Researcher: The target is the flagellar assembly factor FliW from Deferribacterales.

Target sequence: METRKIMSSKLGEIEFNEADIITLSAPILGFPELNDFVLISNEKSYPFIWFQSVQDANICFILVEPGIFFPDYKPEISKRDLKILSIEEEKDVKLFGIVVVPDQPKNATVNLRAPLVVNVERKLSKQVILEDDKWQIKSPLFKNQD

Starting minibinder: MIILDNDSVLSFVEKLSGNFKDLSIFKRAHEALKERGHNVSLRKLMGRLFDDDGNERTPEELYQALLKMFKKYGFTEEELEEIINQ

The predicted pose of the binder on its target:
């Protein structure tokens, strides 16, 4: 099995197989030519997950699994999007929220309105805009109150 | 998913937490609470990184904040020490 290497500006050297690549069915807004990514975890940066472009070493999104931050986050995914992603069962899907960490890290947010929906087995993904207004684009990651 | 076990993410961790080398303590804390039936969100757990004024807590201040929270869920200080030092 042949491996590839890229030098991520955020993560350093990354070695991966073609089988690791997750393909977007439509580009993330603002990055129209980037479709192929790998998911990377590092225990030291838990719970953050890195979504690294294999086409542009400078582009890496920061993700979280939203349910561990927002336990009630169980959005409905449209039947059209489920079909595009070849999702037949709930176990086939993972949801990720894109994180923005501003200059003051306490103000970090996650986009709960437009999650990245991933079929892990088929390596297909799409950023899906949810219809429920309850979920916000800039949802605070941290809560200081008991 | 590709697993890296290196220091490449250290600058990000330091930006977020200042004085901490890694954030794995929050994984262990979340799992320990869940094992006892408490579904405490990471939003609440990691919020302890910052005090009421939004300033980053020192490691000792974080320990005391987590201890106060864990005692409300029935943990002893010895149990929390075991979670932290795994």
């Amino acid at each position: 099995m042949e491996t590839r290497k890229i030098m991520s500006s955020k993560l350093g050297e990354i070695e991966f197989n073609e089988a690791d690549i997750i393909t977007l069915s439509a580009p993330i807004l603002g990055f129209p030519e980037l479709n192929d990514f790998v998911l990377i975890s590092n225990e030291k940066s838990y719970p953050f997950i890195w979504f690294q472009s294999v086409q542009d070493a400078n582009i890496c999104f920061i993700l979280v699994e939203p349910g561990i931050f927002f336990p009630d986050y169980k959005p409905e995914i449209s039947k059209r999007d489920l079909k595009i992603l070849s999702i037949e069962e709930e176990k086939d899907v993972k949801l990720f929220g894109i994180v923005v960490v501003p200059d003051q890290p306490k103000n970090a947010t996650v986009n709960l309105r437009a999650p990245l929906v991933v079929n892990v087995e088929r390596k297909l993904s799409k950023q899906v805009i949810l219809e429920d207004d309850k979920w916000q684009i800039k949802s605070p990651l941290f809560k200081n109150q008991d | 998913m590709i697993i890296l076990d290196n220091d490449s993410v250290l600058s990000f961790v330091e930006k977020l937490s200042g004085n901490f080398k890694d954030l794995s303590i929050f994984k262990r804390a979340h799992e320990a609470l869940k094992e006892r039936g408490h579904n405490v969100s990471l939003r609440k757990l990691m919020g302890r990184l910052f005090d009421d004024d939004g300033n980053e807590r020192t490691p000792e201040e974080l320990y005391q904040a987590l201890l106060k929270m864990f005692k409300k869920y029935g943990f002893t200080e010895e149990e929390l020490e075991e979670i932290i030092n795994q």

Modeller: All structures and effects on binding here are predictions, so they may be mistaken.

Researcher: What happens when the binder takes L16->I, K44->Y, F50->V and D51->I?

Modeller: Predicted affinity falls sharply, and no reliable pose emerges. Originally, binder L16 and F50 both rest against target F142, L16 also meets F48, and D51's backbone hydrogen-bonds to target N144. Binder K44 only grazes the target. Disturbed hydrophobic packing may be responsible, but no substitution can be singled out.

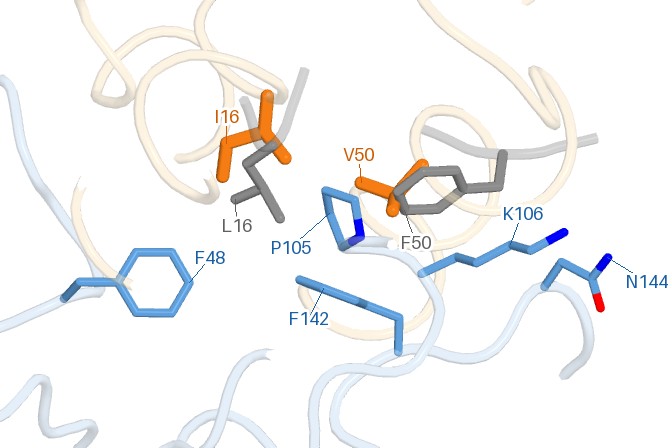
Binder F50->V and L16->I near target F48, P105, K106 and F142, with old side chains gray, new ones orange and target residues blue. Only one of the repeated predictions is pictured each time, with dashes for its possible hydrogen bonds; the text goes by what most predictions agree on, which may be fewer bonds.

Researcher: And F50->Y alone, in that binder loop?

Modeller: It is predicted to be tolerated, with essentially no change. Tyrosine keeps the packing against target K106 and F142, though not P105, suggesting that either aromatic ring serves. We keep the starting design.

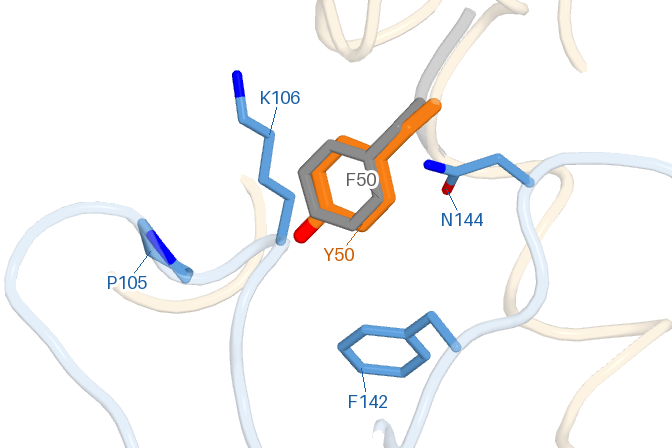
Binder F50->Y beside target P105, K106 and F142.

Researcher: What about M1->Y, K15->E, L23->R and G47->M?

Modeller: That combination is predicted to be severely damaging, leaving no trustworthy pose. Binder M1 normally lies against target L39, I40, S41 and I49, and binder L23 against S45, Y46 and F48. The other two positions make only glancing contact. Putting a charge into L23's aromatic surroundings could be costly, but this step doesn't isolate it.

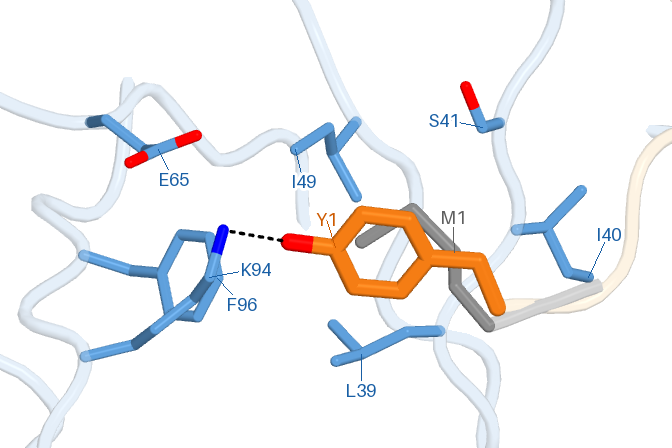
Binder M1->Y near target L39, I40, S41 and I49.

Researcher: How does L23->Q fare, in the binder's second helix?

Modeller: Computed binding goes down steeply. Glutamine retains the backbone hydrogen bond with target K44 and adds a bond to Y46's backbone, but loses leucine's packing on S45, Y46 and F48. A polar bond seems a poor exchange for covering those rings.

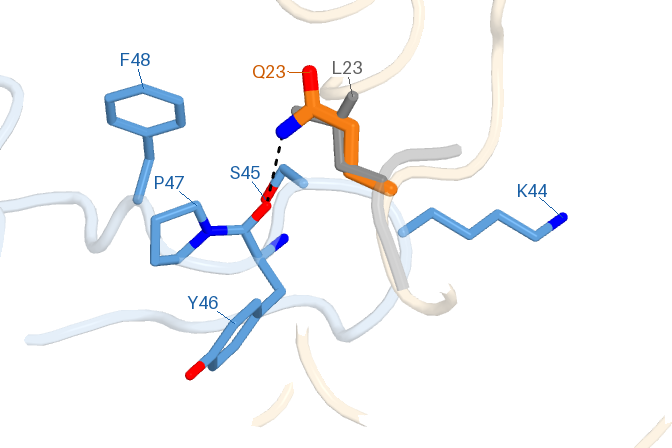
Binder L23->Q beside target K44, S45, Y46 and F48.

Researcher: Suppose we combine L23->S, S24->H, K27->A and K44->H.

Modeller: This is expected to be a much weaker binder. Binder S23 and H24 pack only on target Y46, and H44 meets K143. Alanine removes the salt bridge from binder position 27 to target E43. The pose also shifts, costing binder M1 most of its packing, so the blame is hard to assign.

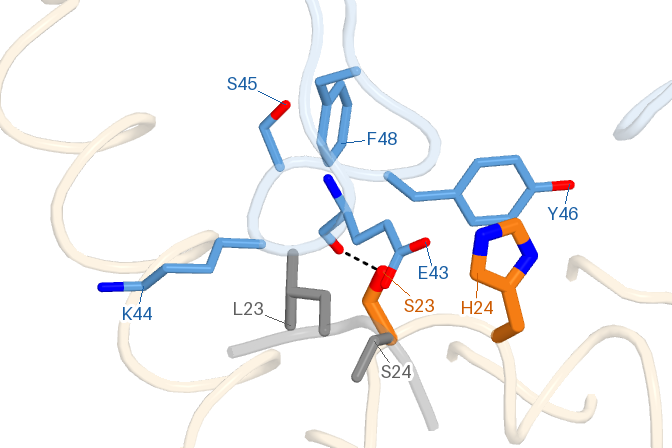
Binder L23->S and S24->H near target E43, K44, Y46 and F48.

Researcher: What does R43->L do in the binder's third helix?

Modeller: It is predicted to bind far more weakly. Arginine lies along target F69, F70, L141, F142 and K143, and hydrogen-bonds to the backbones of P140 and K143. Leucine keeps only the packing on F69, F70 and L141. Although it removes a positive charge near target K143, arginine's reach and hydrogen bonding apparently matter more.

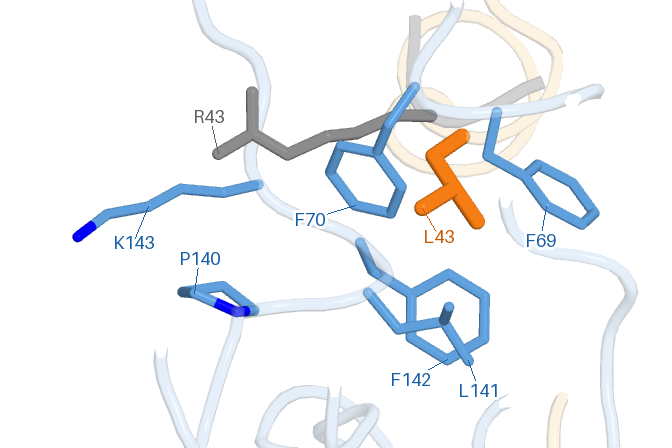
Binder R43->L among target F69, F70, P140, L141, F142 and K143.

Researcher: And F50->P?

Modeller: A large drop in affinity is predicted. Proline still meets target K106 but loses P105 and F142, and binder R48 loses its bond to target K143's backbone. Since tyrosine also gives up P105, the likelier causes are the missing ring against F142 or proline's constraint on the loop.

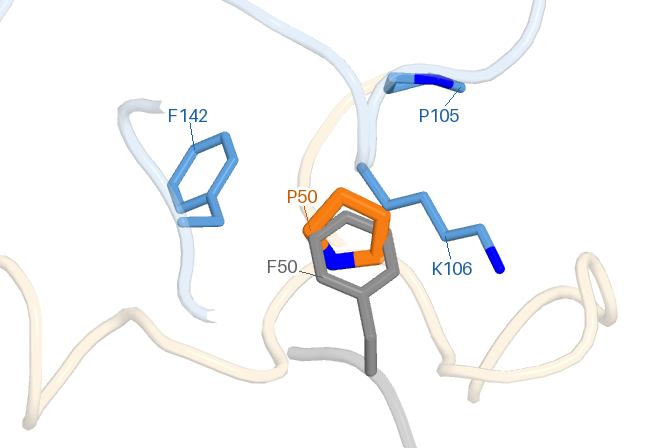
Binder F50->P near target P105, K106 and F142, with the old binder overlaid on the new pose.

Researcher: What about K27->R, in the second helix?

Modeller: Predicted affinity rises, making this the best design so far. Arginine preserves the salt bridge to target E43 and the packing on Y46, and now packs against E43 too. Binder F26 also comes to rest on Y46. The broad, flat guanidinium group may fit this acidic and aromatic pair better. R27 carries forward.

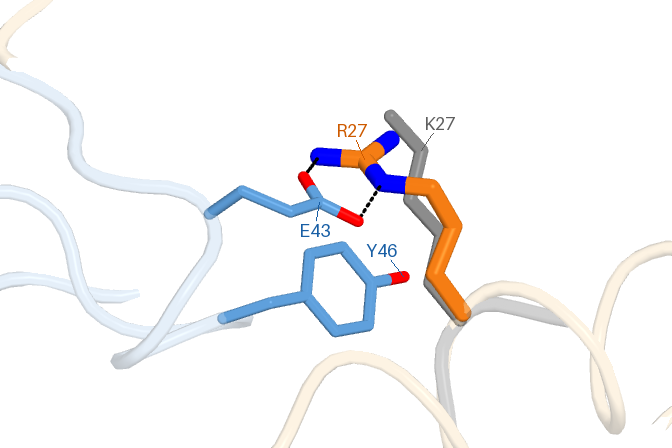
Binder K27->R beside target E43 and Y46.

Researcher: On that design, what do L23->A, R27->K, S41->T and R43->Q do?

Modeller: Together they are predicted to be very damaging. Binder A23 loses target Y46 and F48, K27 makes no salt bridge to E43, and T41 slips back from F69 and P71. Binder Q43 keeps arginine's hydrogen bonds but loses F69 and F70. Several aromatic contacts weaken at once, so their individual costs are unclear.

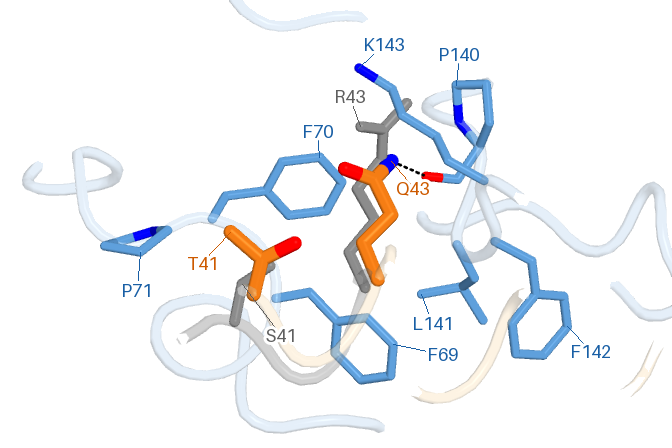
Binder R43->Q and S41->T near target F69, F70, P71, P140 and K143.

Researcher: And R27->L?

Modeller: Computed binding goes down a long way. Leucine still packs on target Y46 but cannot pair with E43. Elsewhere, binder D7 loses its salt bridge to target K44. Position 27 appears to need positive charge as well as packing.

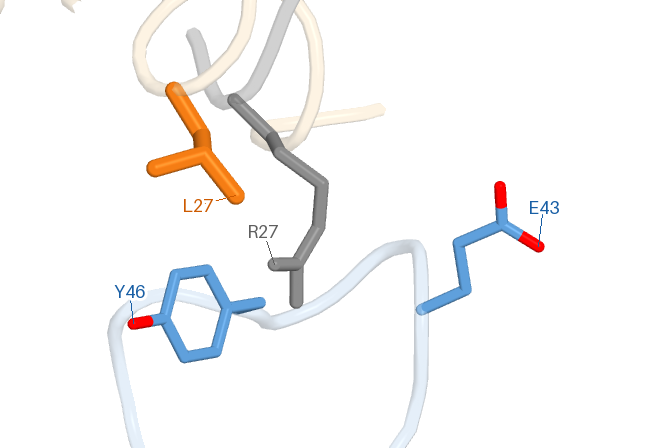
Binder R27->L beside target E43 and Y46.

Researcher: What about its neighbour, F26->L?

Modeller: The result is expected to be a far weaker binder. Phenylalanine rests on target Y46, whereas leucine makes no lasting target contact. Binder L23, S41 and R43 also lose interactions, so the ring may help hold the second and third helices in position.

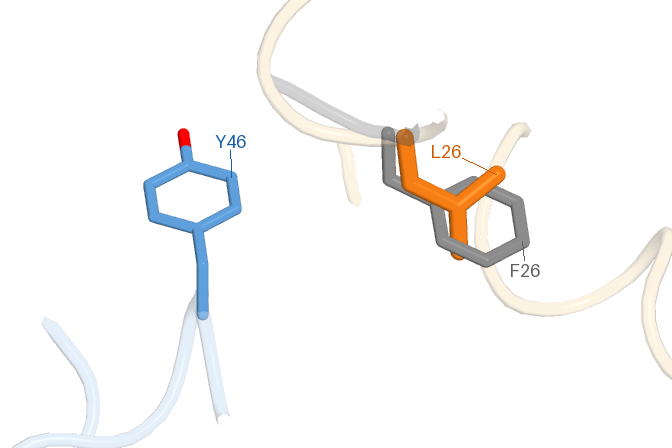
Binder F26->L near target Y46.

Researcher: How does R43->F do?

Modeller: Predicted affinity falls heavily. The ring finds target P47, F48 and V64, but leaves F70 and K143 and loses the hydrogen bonds to P140 and K143. New hydrophobic contacts don't seem to replace that anchoring to the target's C-terminal loop.

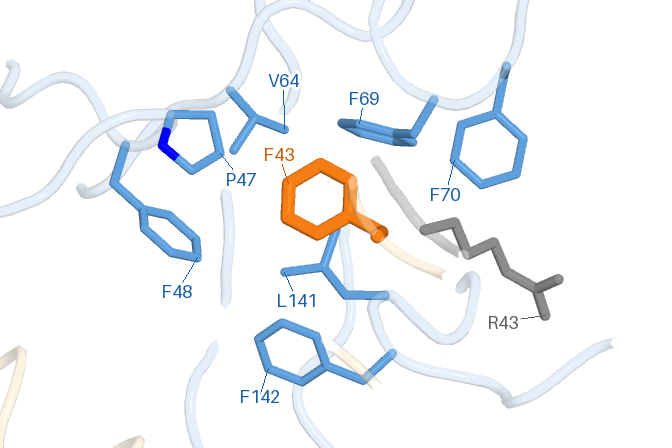
Binder R43->F among target P47, F48, V64, F69, F70 and F142.

Researcher: And reversing the charge, with R43->E?

Modeller: That is predicted to bind much more weakly. Glutamate keeps the backbone bond with target K143 but forms no salt bridge to it, and loses F69 and the bond to P140. Like leucine and phenylalanine, its side chain cannot donate a hydrogen bond to a backbone carbonyl, which may explain their shared outcome.

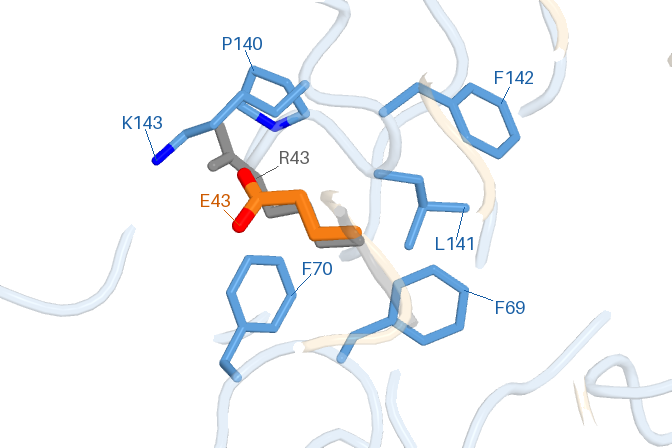
Binder R43->E near target F69, P140, F142 and K143.

Researcher: What does L42->I do, at the start of the third helix?

Modeller: Computed binding goes down, though less drastically. Isoleucine stays against target Y46, I68 and F69 but loses P47 and the backbone hydrogen bond with I68. Binder S41 also leaves target F69 and P71. Branching next to the backbone may stop this helix end from seating properly.

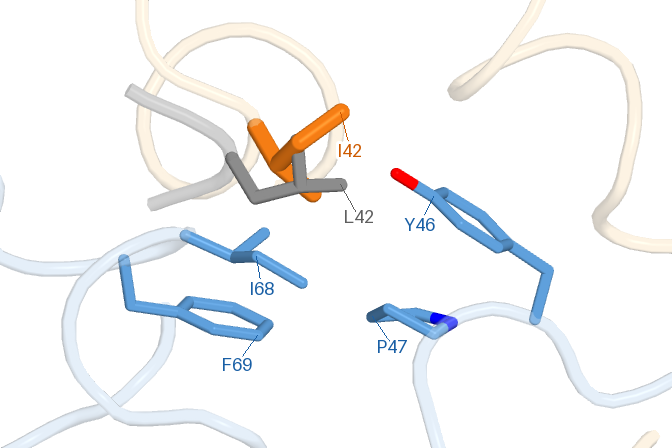
Binder L42->I among target Y46, P47, I68 and F69.

Researcher: And L4->Y, in the binder's N-terminal strand?

Modeller: It is predicted to be damaging. Tyrosine keeps the packing on target I40 and the backbone pairing with S41, while adding contact with I14 and hydrogen bonds to E13 and N42. The contacts don't explain this decline.

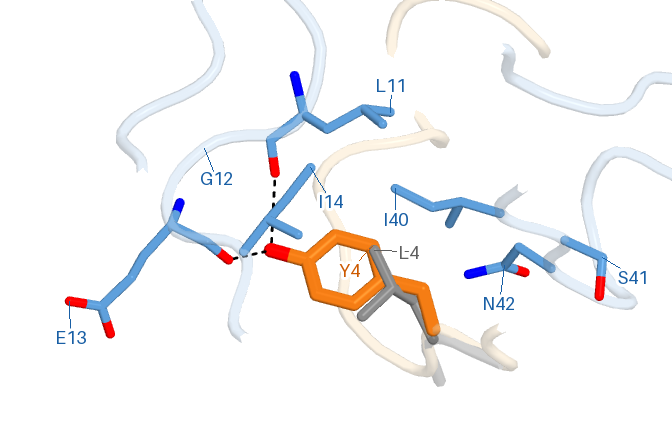
Binder L4->Y near target E13, I14, I40, S41 and N42.

Researcher: What about K15->R, L42->M, K44->R and F50->Y?

Modeller: This set is predicted to bind more tightly than the best design so far, and all four substitutions are kept. Binder R15 hydrogen-bonds to the backbones of target V101 and P102, which lysine only brushed. Binder M42 loses P47, as isoleucine did, but retains the backbone bond with I68. Binder R44 remains peripheral, and Y50 keeps target K106 and F142. Elsewhere, binder D52 gains target Q145, while F26 leaves Y46. R15 is a plausible contributor, but the gain can only be credited to the set.

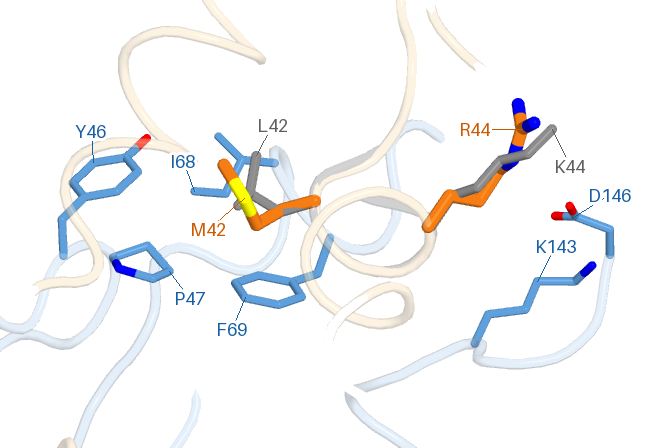
Binder L42->M and K44->R near target Y46, I68, F69, K143 and D146.

Researcher: Which design is best overall?

Modeller: The one carrying K15->R, K27->R, L42->M, K44->R and F50->Y. It has a confidently modelled interface and higher predicted affinity than the start.

Final minibinder: MIILDNDSVLSFVERLSGNFKDLSIFRRAHEALKERGHNVSMRRLMGRLYDDDGNERTPEELYQALLKMFKKYGFTEEELEEIINQ

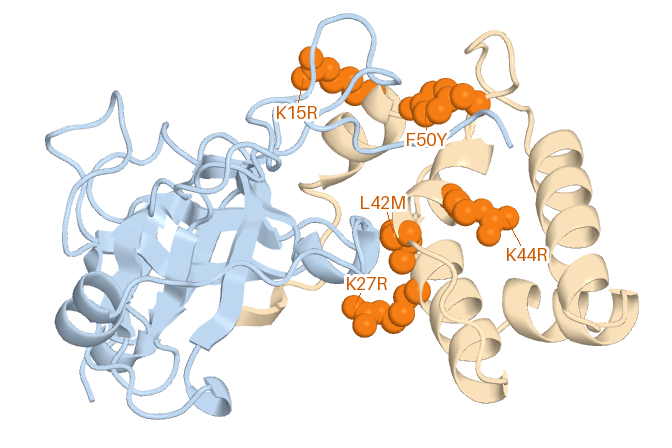
The final complex, with the target pale blue, the binder pale orange and side chains that differ from the start as orange spheres.

Researcher: So what does this target want from a binder?

Modeller: The predictions favor an N-terminal strand pairing with target L39 and S41 through binder I2 and L4, and hydrophobic cover for target F48, F69 and F142 from binder F12, L16, L23 and M46. Several of these are never varied alone, so their importance is inferred from contacts.

On the binder, they favor arginine at 27 for target E43 and Y46, arginine at 43 for the backbone around P140, phenylalanine at 26, and an aromatic ring at 50 against F142. Position 42 suits leucine or methionine, with its backbone bonded to target I68. Arginine at 15 is promising, though supported only in combination.

They disfavor polar residues at 23, leucine at 26 or 27, hydrophobic or acidic replacements at 43, isoleucine at 42, proline at 50 and tyrosine at 4. Added contacts alone do not ensure better predicted binding, especially when they displace an existing anchor.